# Side-chain changes in a minibinder against intraflagellar transport protein 81

The target is intraflagellar transport protein 81 homolog from Bilateria, possibly a single domain of it. Its site combines hydrophobic and charged side chains on helices and adjoining loops. All structures and outcomes described here are computed, not measured.

Target sequence: MSEQIKFIIQELNKEPFNKKFNLISFDSLRTDNLLQIVNDVFTEVDPKMKTDVRAEDPEQMVLKNLNFLRVLKYKPPETMDLSDFRQGLVTGEKSVIYHILEWILRRVPELKKNEHIWHNFL

Starting binder, 94 residues: MKEIKKLIEELKEFAEKIEKKNNGEEINDIGEIYFTFNVDLLIYIYQKKPDIKSNKELMIQIVEFILSDDSLFSDEEDINKIKDLLKKLIKELK

This is the structural model for those sequences.
């Protein structure tokens, strides 16, 4: 199992997320639960992002996520077609979501310090 | 609705120009990456249900988000043409 997944679980189990995942429980997450974890991580960086993913229109959720990732200057993997990246955000494709989670979780303190970046969202 | 389709096709041509400029290689400019993402999303929404009010509202939000991006392109002529298209598109959607 990849070091990526191990890292994501370790960070999600720490403050402030305090999840209680192991490899089995994390791998078993449904798409909506995984997308809510993305929103929880976004919310730690910018509290204004907080939402219930299940209550949102999927395309509107994709727009909000893309705009936030743009503000954060996230760059998708070089090997990923951009249409596939967008679709993966909608469907909760693990290869897309895990890359986003790892990228943000490695940078949470830095991203929080850049107040002007997340204040320009919306 | 014909005008909306025309304007979206013109935006698509700019997204295709970016992809051709990179000759199949990774797009490195962050503004170009997200422009391509948002145009692709706009096309997807337009193709799904273009006459439904909620889709028009989402399309307006996408266009407004593209317009708000100060880091859009390095090519000044293309930036001005794209902004003109987006302003026309908002007018037609409202």
């Amino acid at each position: 199992m990849s070091e990526q997944i191990k890292f994501i679980i370790q960070e999600l189990n720490k403050e402030p997320f305090n999840k209680k995942f192991n490899l089995i429980s994390f791998d078993s997450l449904r798409t909506d639960n995984l997308l809510q974890i993305v929103n929880d991580v976004f919310t730690e960086v910018d509290p204004k992002m907080k939402t219930d993913v299940r209550a949102e229109d999927p395309e509107q959720m994709v727009l909000k996520n893309l705009n936030f990732l743009r503000v954060l200057k996230y760059k998708p993997p070089e090997t990923m077609d951009l249409s596939d990246f967008r679709q993966g955000l909608v469907t909760g494709e693990k290869s897309v979501i895990y890359h986003i989670l790892e990228w943000i979780l490695r940078r949470v303190p830095e991203l929080k310090k850049n107040e002007h970046i997340w204040h320009n969202f919306l | 609705m014909k005008e909306i389709k025309k304007l979206i096709e013109e935006l698509k041509e700019f997204a295709e120009k970016i992809e051709k400029k990179n000759n199949g290689e990774e797009i490195n400019d962050i503004g170009e990456i997200y422009f391509t993402f948002n145009v692709d999303l706009l096309i997807y929404i337009y193709q799904k249900k273009p006459d439904i009010k909620s889709n028009k509202e989402l399309m307006i939000q996408i266009v407004e988000f593209i317009l708000s991006d100060d880091s859009l392109f390095s090519d000044e002529e293309d930036i001005n043409k794209i902004k003109d298209l987006l302003k026309k598109l908002i007018k037609e959607l409202k």

The binder's helix 2 runs from target K73 and K75, across L66 and L63, to E59. Its helix 3 lies against target Q60, L63 and N67. Each mutant changes the binder and is compared with the baseline, the best design up to that point.

## Helix 2 near target L82 and R86

The first mutant is D40->N/I45->R. Binder D40 forms a salt bridge with target R86, and I45 packs against target E59. There is reason to expect weaker binding, and the starting design stays. The mutant has no reliable pose, so neither its contacts nor the change responsible can be identified.

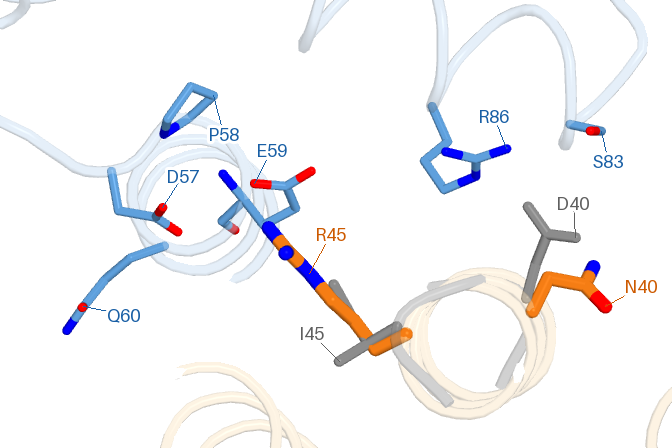
D40->N/I45->R laid onto the earlier pose near target E59 and R86, with old side chains gray, new ones orange and target residues blue. Throughout, dashed lines are the polar contacts of just the one model drawn; some don't hold up in repeat predictions, and the text doesn't count them.

T36->V/D40->G replaces a threonine that grazes target L82, along with the aspartate paired with target R86. The computed outcome is positive for binding, and this mutant becomes the baseline. V36 and binder I27 now pack against L82, while G40 hardly reaches R86 and binder L41 loses contact with it. Better hydrophobic cover of L82 may outweigh the lost salt bridge, although the two changes are not separated.

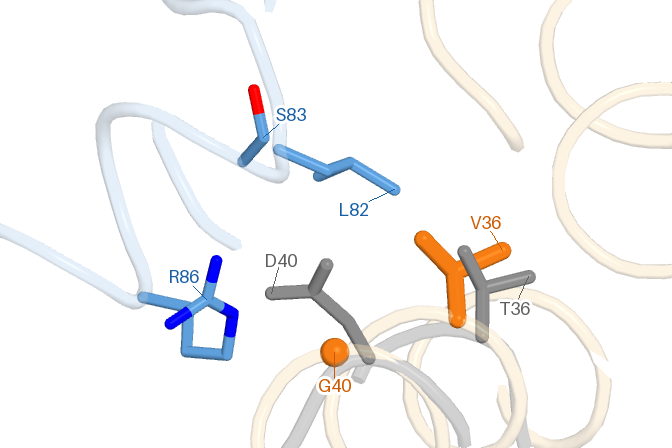
T36->V/D40->G beside target L82, S83 and R86.

In E26->N/F37->R, the loop glutamate lies close to the like-charged target E78, and F37 rests on target L66, P76, L82, F85 and R86. We would expect binding far weaker than the baseline's. No dependable pose emerges. A positive charge in a largely hydrophobic patch beside R86 is a plausible cause, but E26->N may contribute.

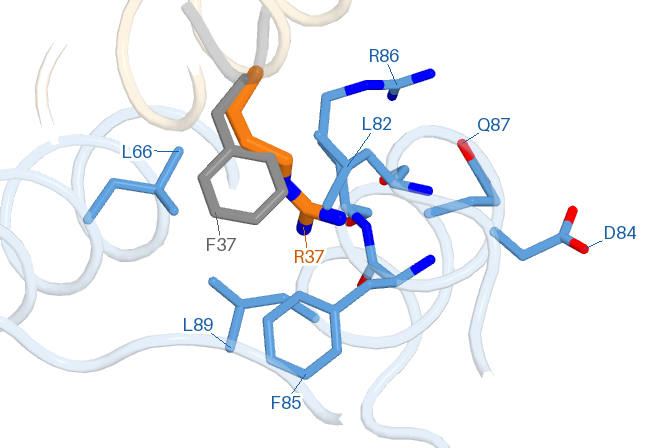
F37->R laid onto the earlier pose, among target L66, L82, F85 and R86.

## The length of helix 2 and neighboring helix 3

I30->D changes an isoleucine at the start of helix 2 that lies against target K73 and K75. In short, binding is likely worse. D30 gains a salt bridge with K75 but gives up the packing. Lysines have long nonpolar stems, and covering them may be worth more than an exposed charge pair.

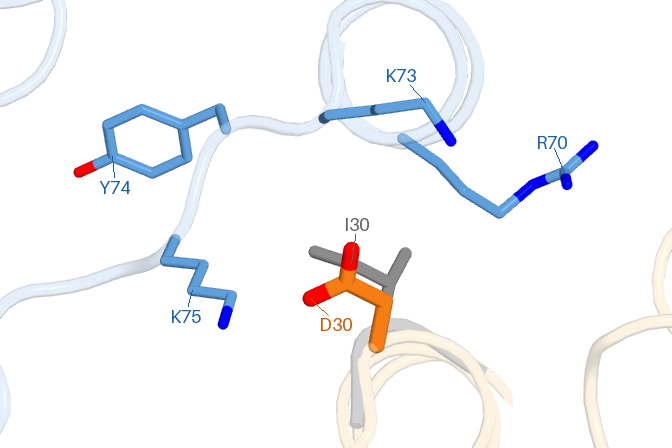
I30->D beside target K73, Y74 and K75.

Y44->E/F65->W alters a tyrosine resting on target E59 and a helix 3 phenylalanine touching target N67 and R70. The modeled complex suggests that this pair loosens binding. E44 forms a salt bridge with target R86, W65 lies on target L63 and N67, and binder L41 gains contact with target L66 and R86. However, neither position 44 nor binder I45 still packs against E59. That loss or the bulk of W65 could explain the result.

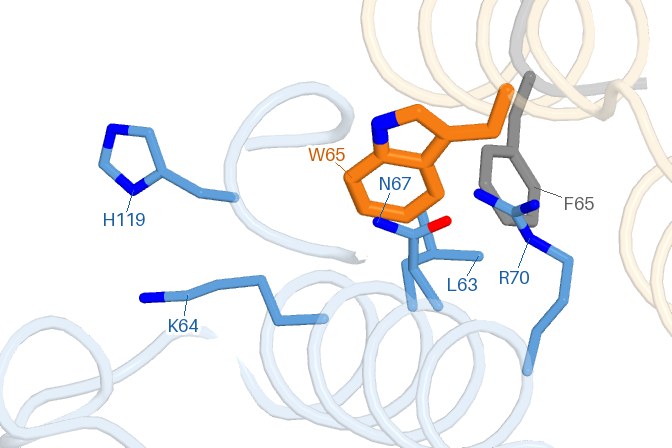
F65->W near target L63, N67 and R70.

L41->E/Q61->E puts acids in place of a leucine seated on target V62 and L63 and a glutamine hydrogen-bonded to target Q60. Its predicted effect is to reduce binding greatly. The mutant cannot be placed with confidence. Burying a carboxylate against V62 and L63 would be costly, which makes L41->E the likelier, though unproven, cause.

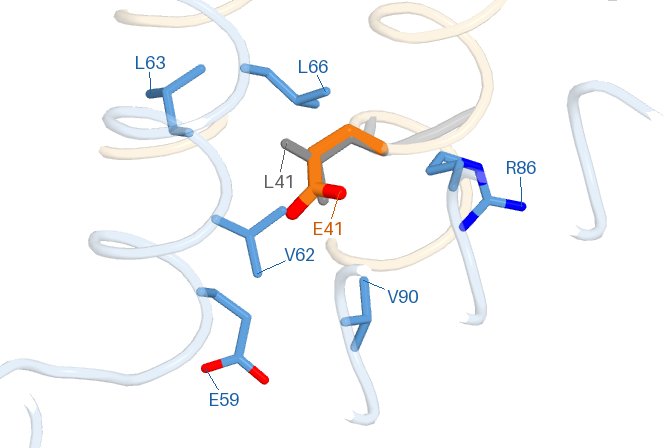
L41->E laid onto the earlier pose, facing target V62, L63 and L66.

Next is I33->M/G40->A. Binder I33 contacts target K75 and P76, while G40 only brushes target R86. There is reason to expect much weaker binding. The pose is uncertain, so no contacts are available to explain why such modest changes cost so much.

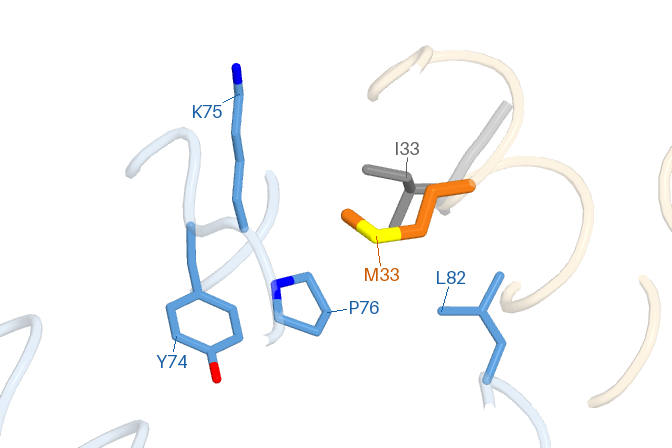
I33->M near target K75, P76 and L82.

G40->Y/L58->R changes the same glycine and a helix 3 leucine that sits on target E59, Q60 and L63. The computed result against the baseline is strongly negative for binding. The binder adopts a different pose, with Y40 on target R70 and R58 hydrogen-bonded to the backbone of target P77, E78 and M80. Losing the leucine's fit may destabilize the original arrangement, but this mutant cannot distinguish the two changes.

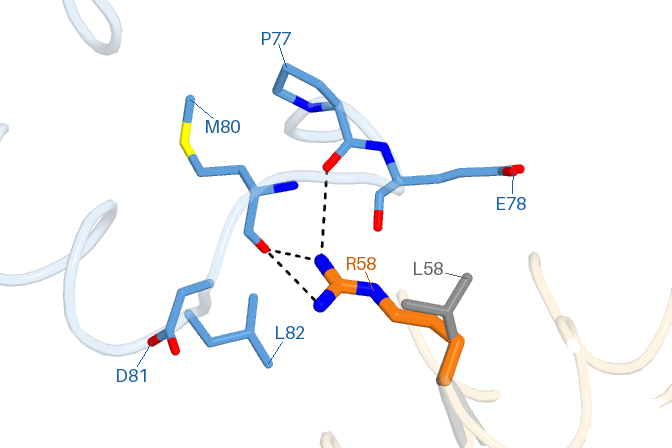
L58->R near target P77, E78 and M80, with the old binder laid onto the new pose.

In I30->M/Q61->R, the old residues supply packing on target K73 and K75 and a hydrogen bond to target Q60, respectively. We would expect this mutant to bind more weakly than the baseline. M30 and R61 keep the same partners, so the contacts do not account for the decline. The greater flexibility of both side chains is one possibility.

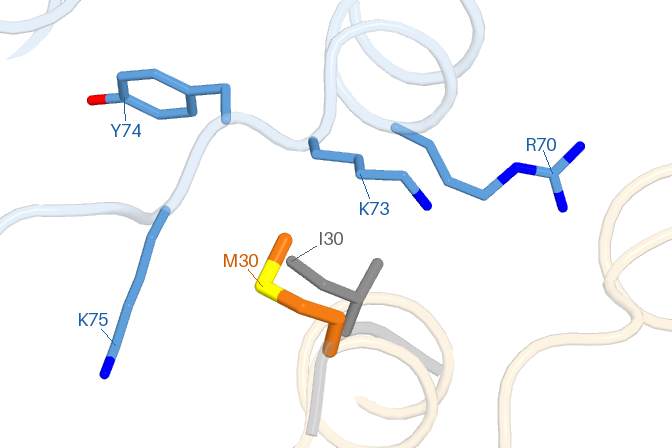
I30->M beside target K73, Y74 and K75.

## The target helix bearing E59, L63 and R70

Y34->W/L41->W enlarges two helix 2 residues. Y34 lies on target L66, L69 and R70 and hydrogen-bonds to the backbone of target Y74, while L41 contacts target V62 and L63. The likely result is far worse binding. No trustworthy pose is found, perhaps because two indole rings cannot both fit these seats.

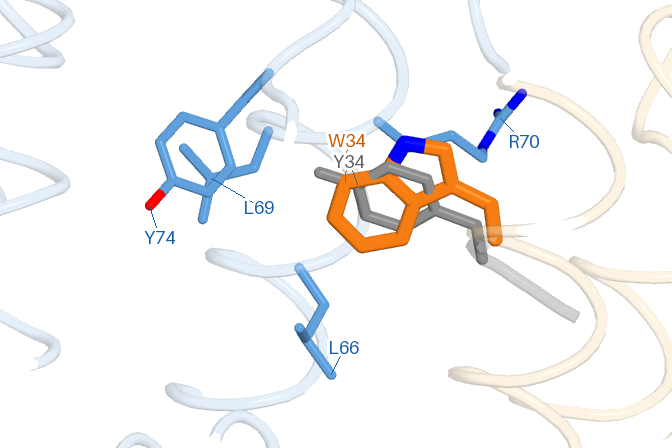
Y34->W among target L66, L69, R70 and Y74.

F65->S changes only the helix 3 phenylalanine that packs against target N67 and R70. The modeled complex suggests tighter binding, and this mutant becomes the baseline, retaining V36 and G40. S65 hydrogen-bonds to N67. This polar patch appears to suit a small hydroxyl better than a large ring, consistent with the earlier W65 mutant.

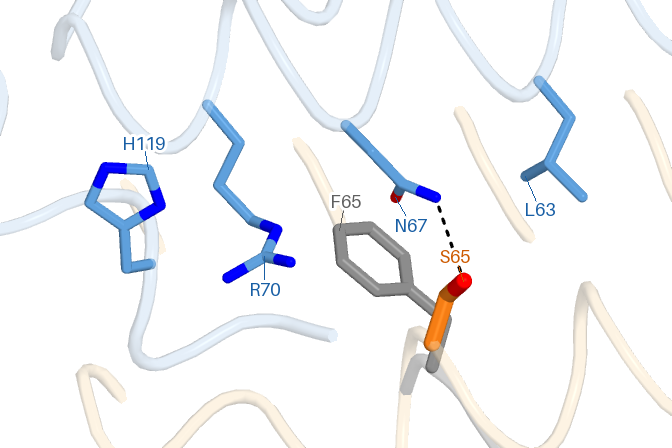
F65->S near target L63, N67 and R70.

L58->N makes the residue lying on target E59, Q60 and L63 polar. The change is predicted to reduce binding. N58 only grazes those residues and target D57, and binder Y44 loses its contact with E59. Leucine probably holds this end of the interface together through nonpolar packing, which also fits the shifted pose seen with R58.

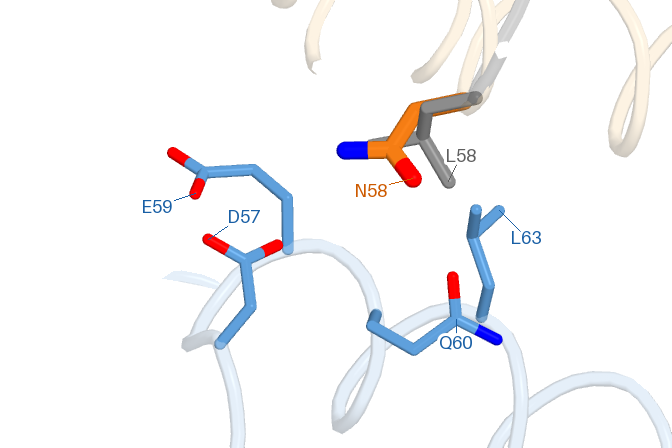
L58->N beside target D57, E59, Q60 and L63.

I30->E/I45->N replaces isoleucines at opposite ends of helix 2, one on target K73 and K75 and the other on target E59. There is reason to expect much weaker binding. E30 still lies against both lysines but forms no salt bridge, N45 scarcely reaches E59, and binder L41 gains contact with target L66. Either change may be responsible, though every mutant that replaces I30 falls below its baseline.

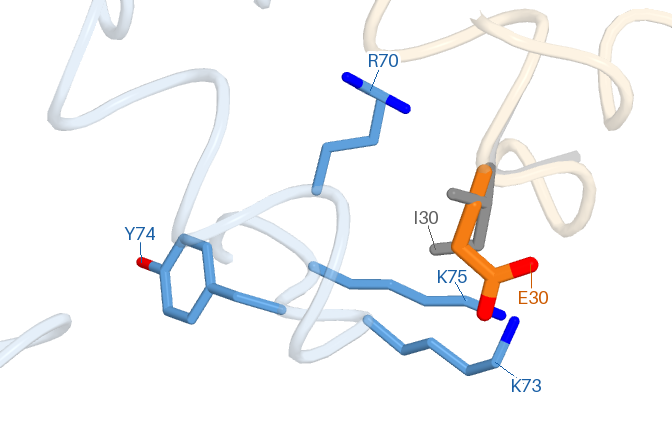
I30->E beside target K73, Y74 and K75.

F37->S/N38->Y changes two neighbors in the middle of helix 2. F37 contacts target L66, P76, L82, F85 and R86, whereas N38 only skims target L63 and L66. The computed outcome is strongly positive for binding, and the mutant becomes the baseline. S37 keeps only the L66 contact. Y38 packs against L63, L66 and R70 of the target and hydrogen-bonds to its N67 and R70, and binder L72 also reaches R70. Tyrosine plausibly suits this spot by covering the leucines with its ring while offering a hydroxyl to their polar neighbors. Removing F37 may help it settle, and neither change is tested alone.

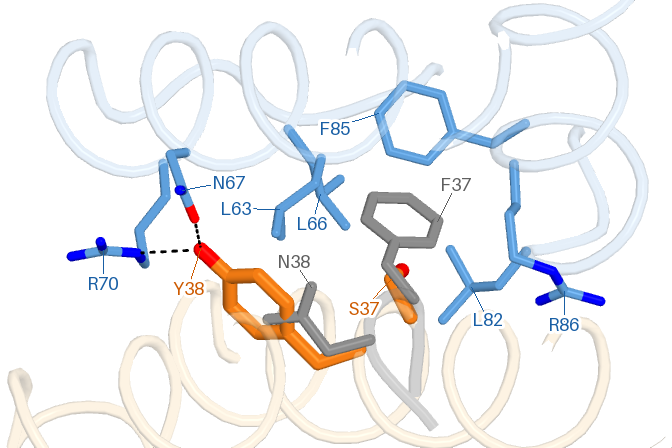
F37->S/N38->Y with target L63, L66, N67, R70, L82, F85 and R86.

## Helix 2 and the preceding loop

G40->Y, now on its own, replaces the glycine that lies just within reach of target R86. We would expect binding on par with the baseline's, so G40 stays. Y40 packs against R86 without evident benefit. Position 40 tolerates bulk in this background, which points toward L58->R as the cause of the earlier change in pose.

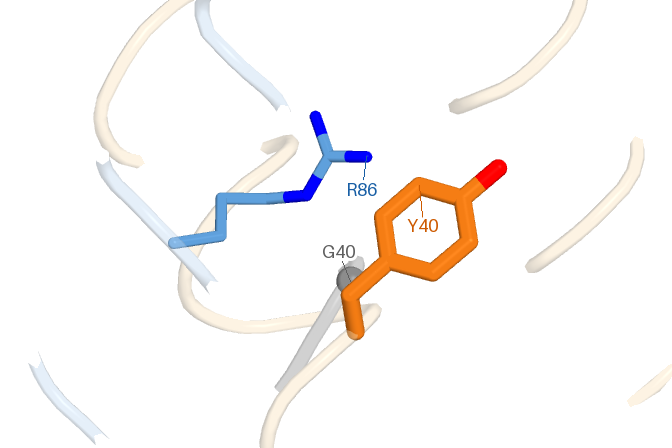
G40->Y beside target R86.

Y34->W is also tested alone. The tyrosine rests on target L66, L69 and R70 and hydrogen-bonds to the backbone of target L69 and Y74. In brief, the prediction is worse binding. W34 keeps the packing and extends it to target Y74 and F85, but loses both hydrogen bonds. Binder I33 shifts from target K75 to F85, and binder N28 loses its backbone hydrogen bond to K75. The added surface apparently cannot replace the anchoring that the hydroxyl provides.

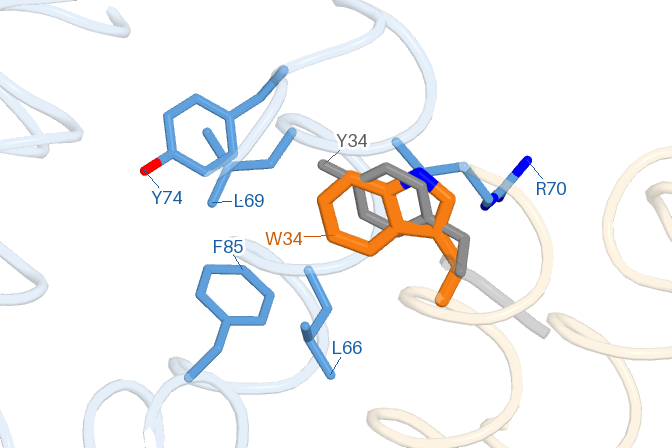
Y34->W among target L66, L69, R70, Y74 and F85.

N28->E changes a loop residue that hydrogen-bonds to target K75 through both backbone and side chain. The modeled complex suggests essentially unchanged binding, and N28 is kept. E28 retains the backbone bond, loses the other and sits near the like-charged target E78. The side chain here seems to matter little.

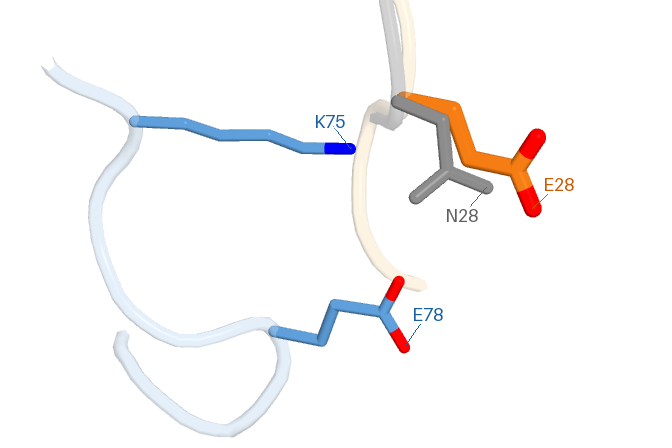
N28->E near target K75 and E78.

N22->D/S37->L combines a helix 1 position that has no persistent target contact with the serine touching target L66. The pair is predicted to leave binding about as it was, and is not adopted. D22 makes no steady contact either, while L37 reaches target L66, L82, F85 and R86. Binder Y34 gains contact with target Y74, but N28 loses its backbone bond to target K75. Refilling the patch once occupied by F37 thus brings no apparent net gain.

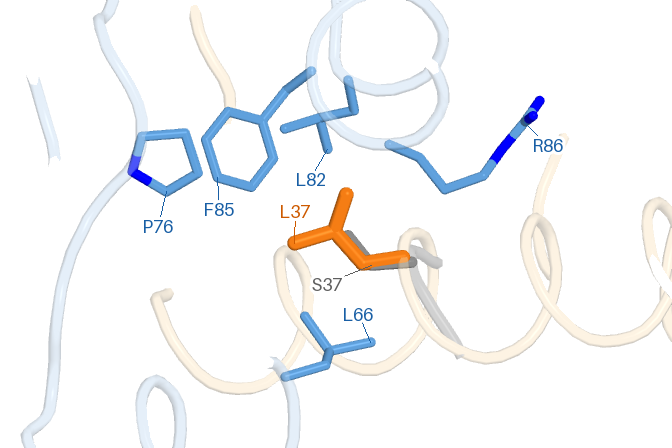
S37->L among target L66, P76, L82, F85 and R86.

S37->A/I45->Q changes the serine on target L66 and the isoleucine on target E59. There is reason to expect neither stronger nor weaker binding, so the baseline stands. A37 barely reaches target L66 and R86, Q45 maintains the packing on E59, and binder Y34 gains contact with target F85. Position 37 appears permissive alongside Y38, and glutamine may be long enough to cover E59 where asparagine was not.

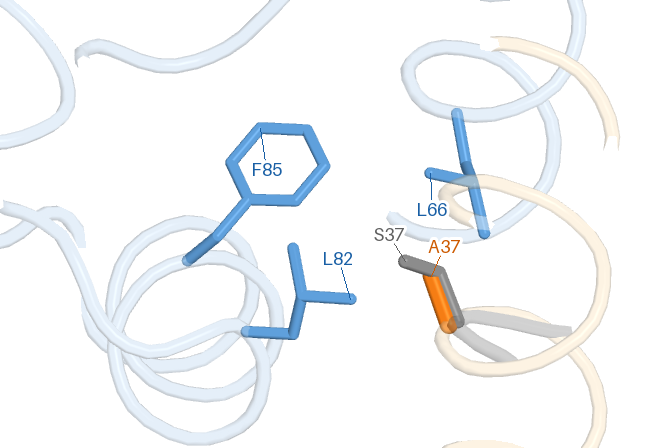
S37->A near target L66, L82 and F85.

## The complete interface

The best design overall is the F37->S/N38->Y mutant, which carries T36->V/F37->S/N38->Y/D40->G/F65->S relative to the start. It is predicted to bind far better than the starting design, and its interface is modeled with confidence.

Final binder: MKEIKKLIEELKEFAEKIEKKNNGEEINDIGEIYFVSYVGLLIYIYQKKPDIKSNKELMIQIVESILSDDSLFSDEEDINKIKDLLKKLIKELK

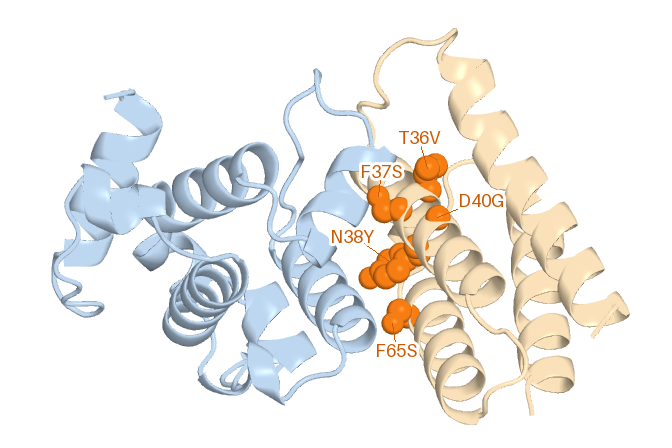
The whole final complex, with the target pale blue, the binder pale orange and side chains that differ from the start as orange spheres.

The predictions favor a binder centered on the target helix that runs from E59 to R70. Tyrosines at binder positions 34 and 38 combine packing around target L66 with hydrogen bonds, Y34 to the backbone of target L69 and Y74, and Y38 to target N67 and R70. Medium-sized aliphatic residues are favored around them: L41 on target V62 and L63, L58 on target E59, Q60 and L63, I30 on target K73 and K75, and probably V36 on target L82. Position 65 prefers a small polar partner for target N67. Salt bridges from binder K48 to target E59 and from binder D69 to target R70 persist, but their value is untested.

In the final background, the modeled interface tolerates serine, alanine or leucine at 37, glycine or tyrosine at 40, glutamate at 28 and glutamine at 45. The predictions argue against tryptophan at 34, acids at 30 and polar residues at 58. On the weaker evidence of paired changes, they also disfavor arginine at 37, glutamate or tryptophan at 41, and loss of the Y44 and I45 packing on target E59. Neither mutant that gains a salt bridge improves predicted binding, so the predictions favor fitted nonpolar packing and well-placed hydroxyls over added charge.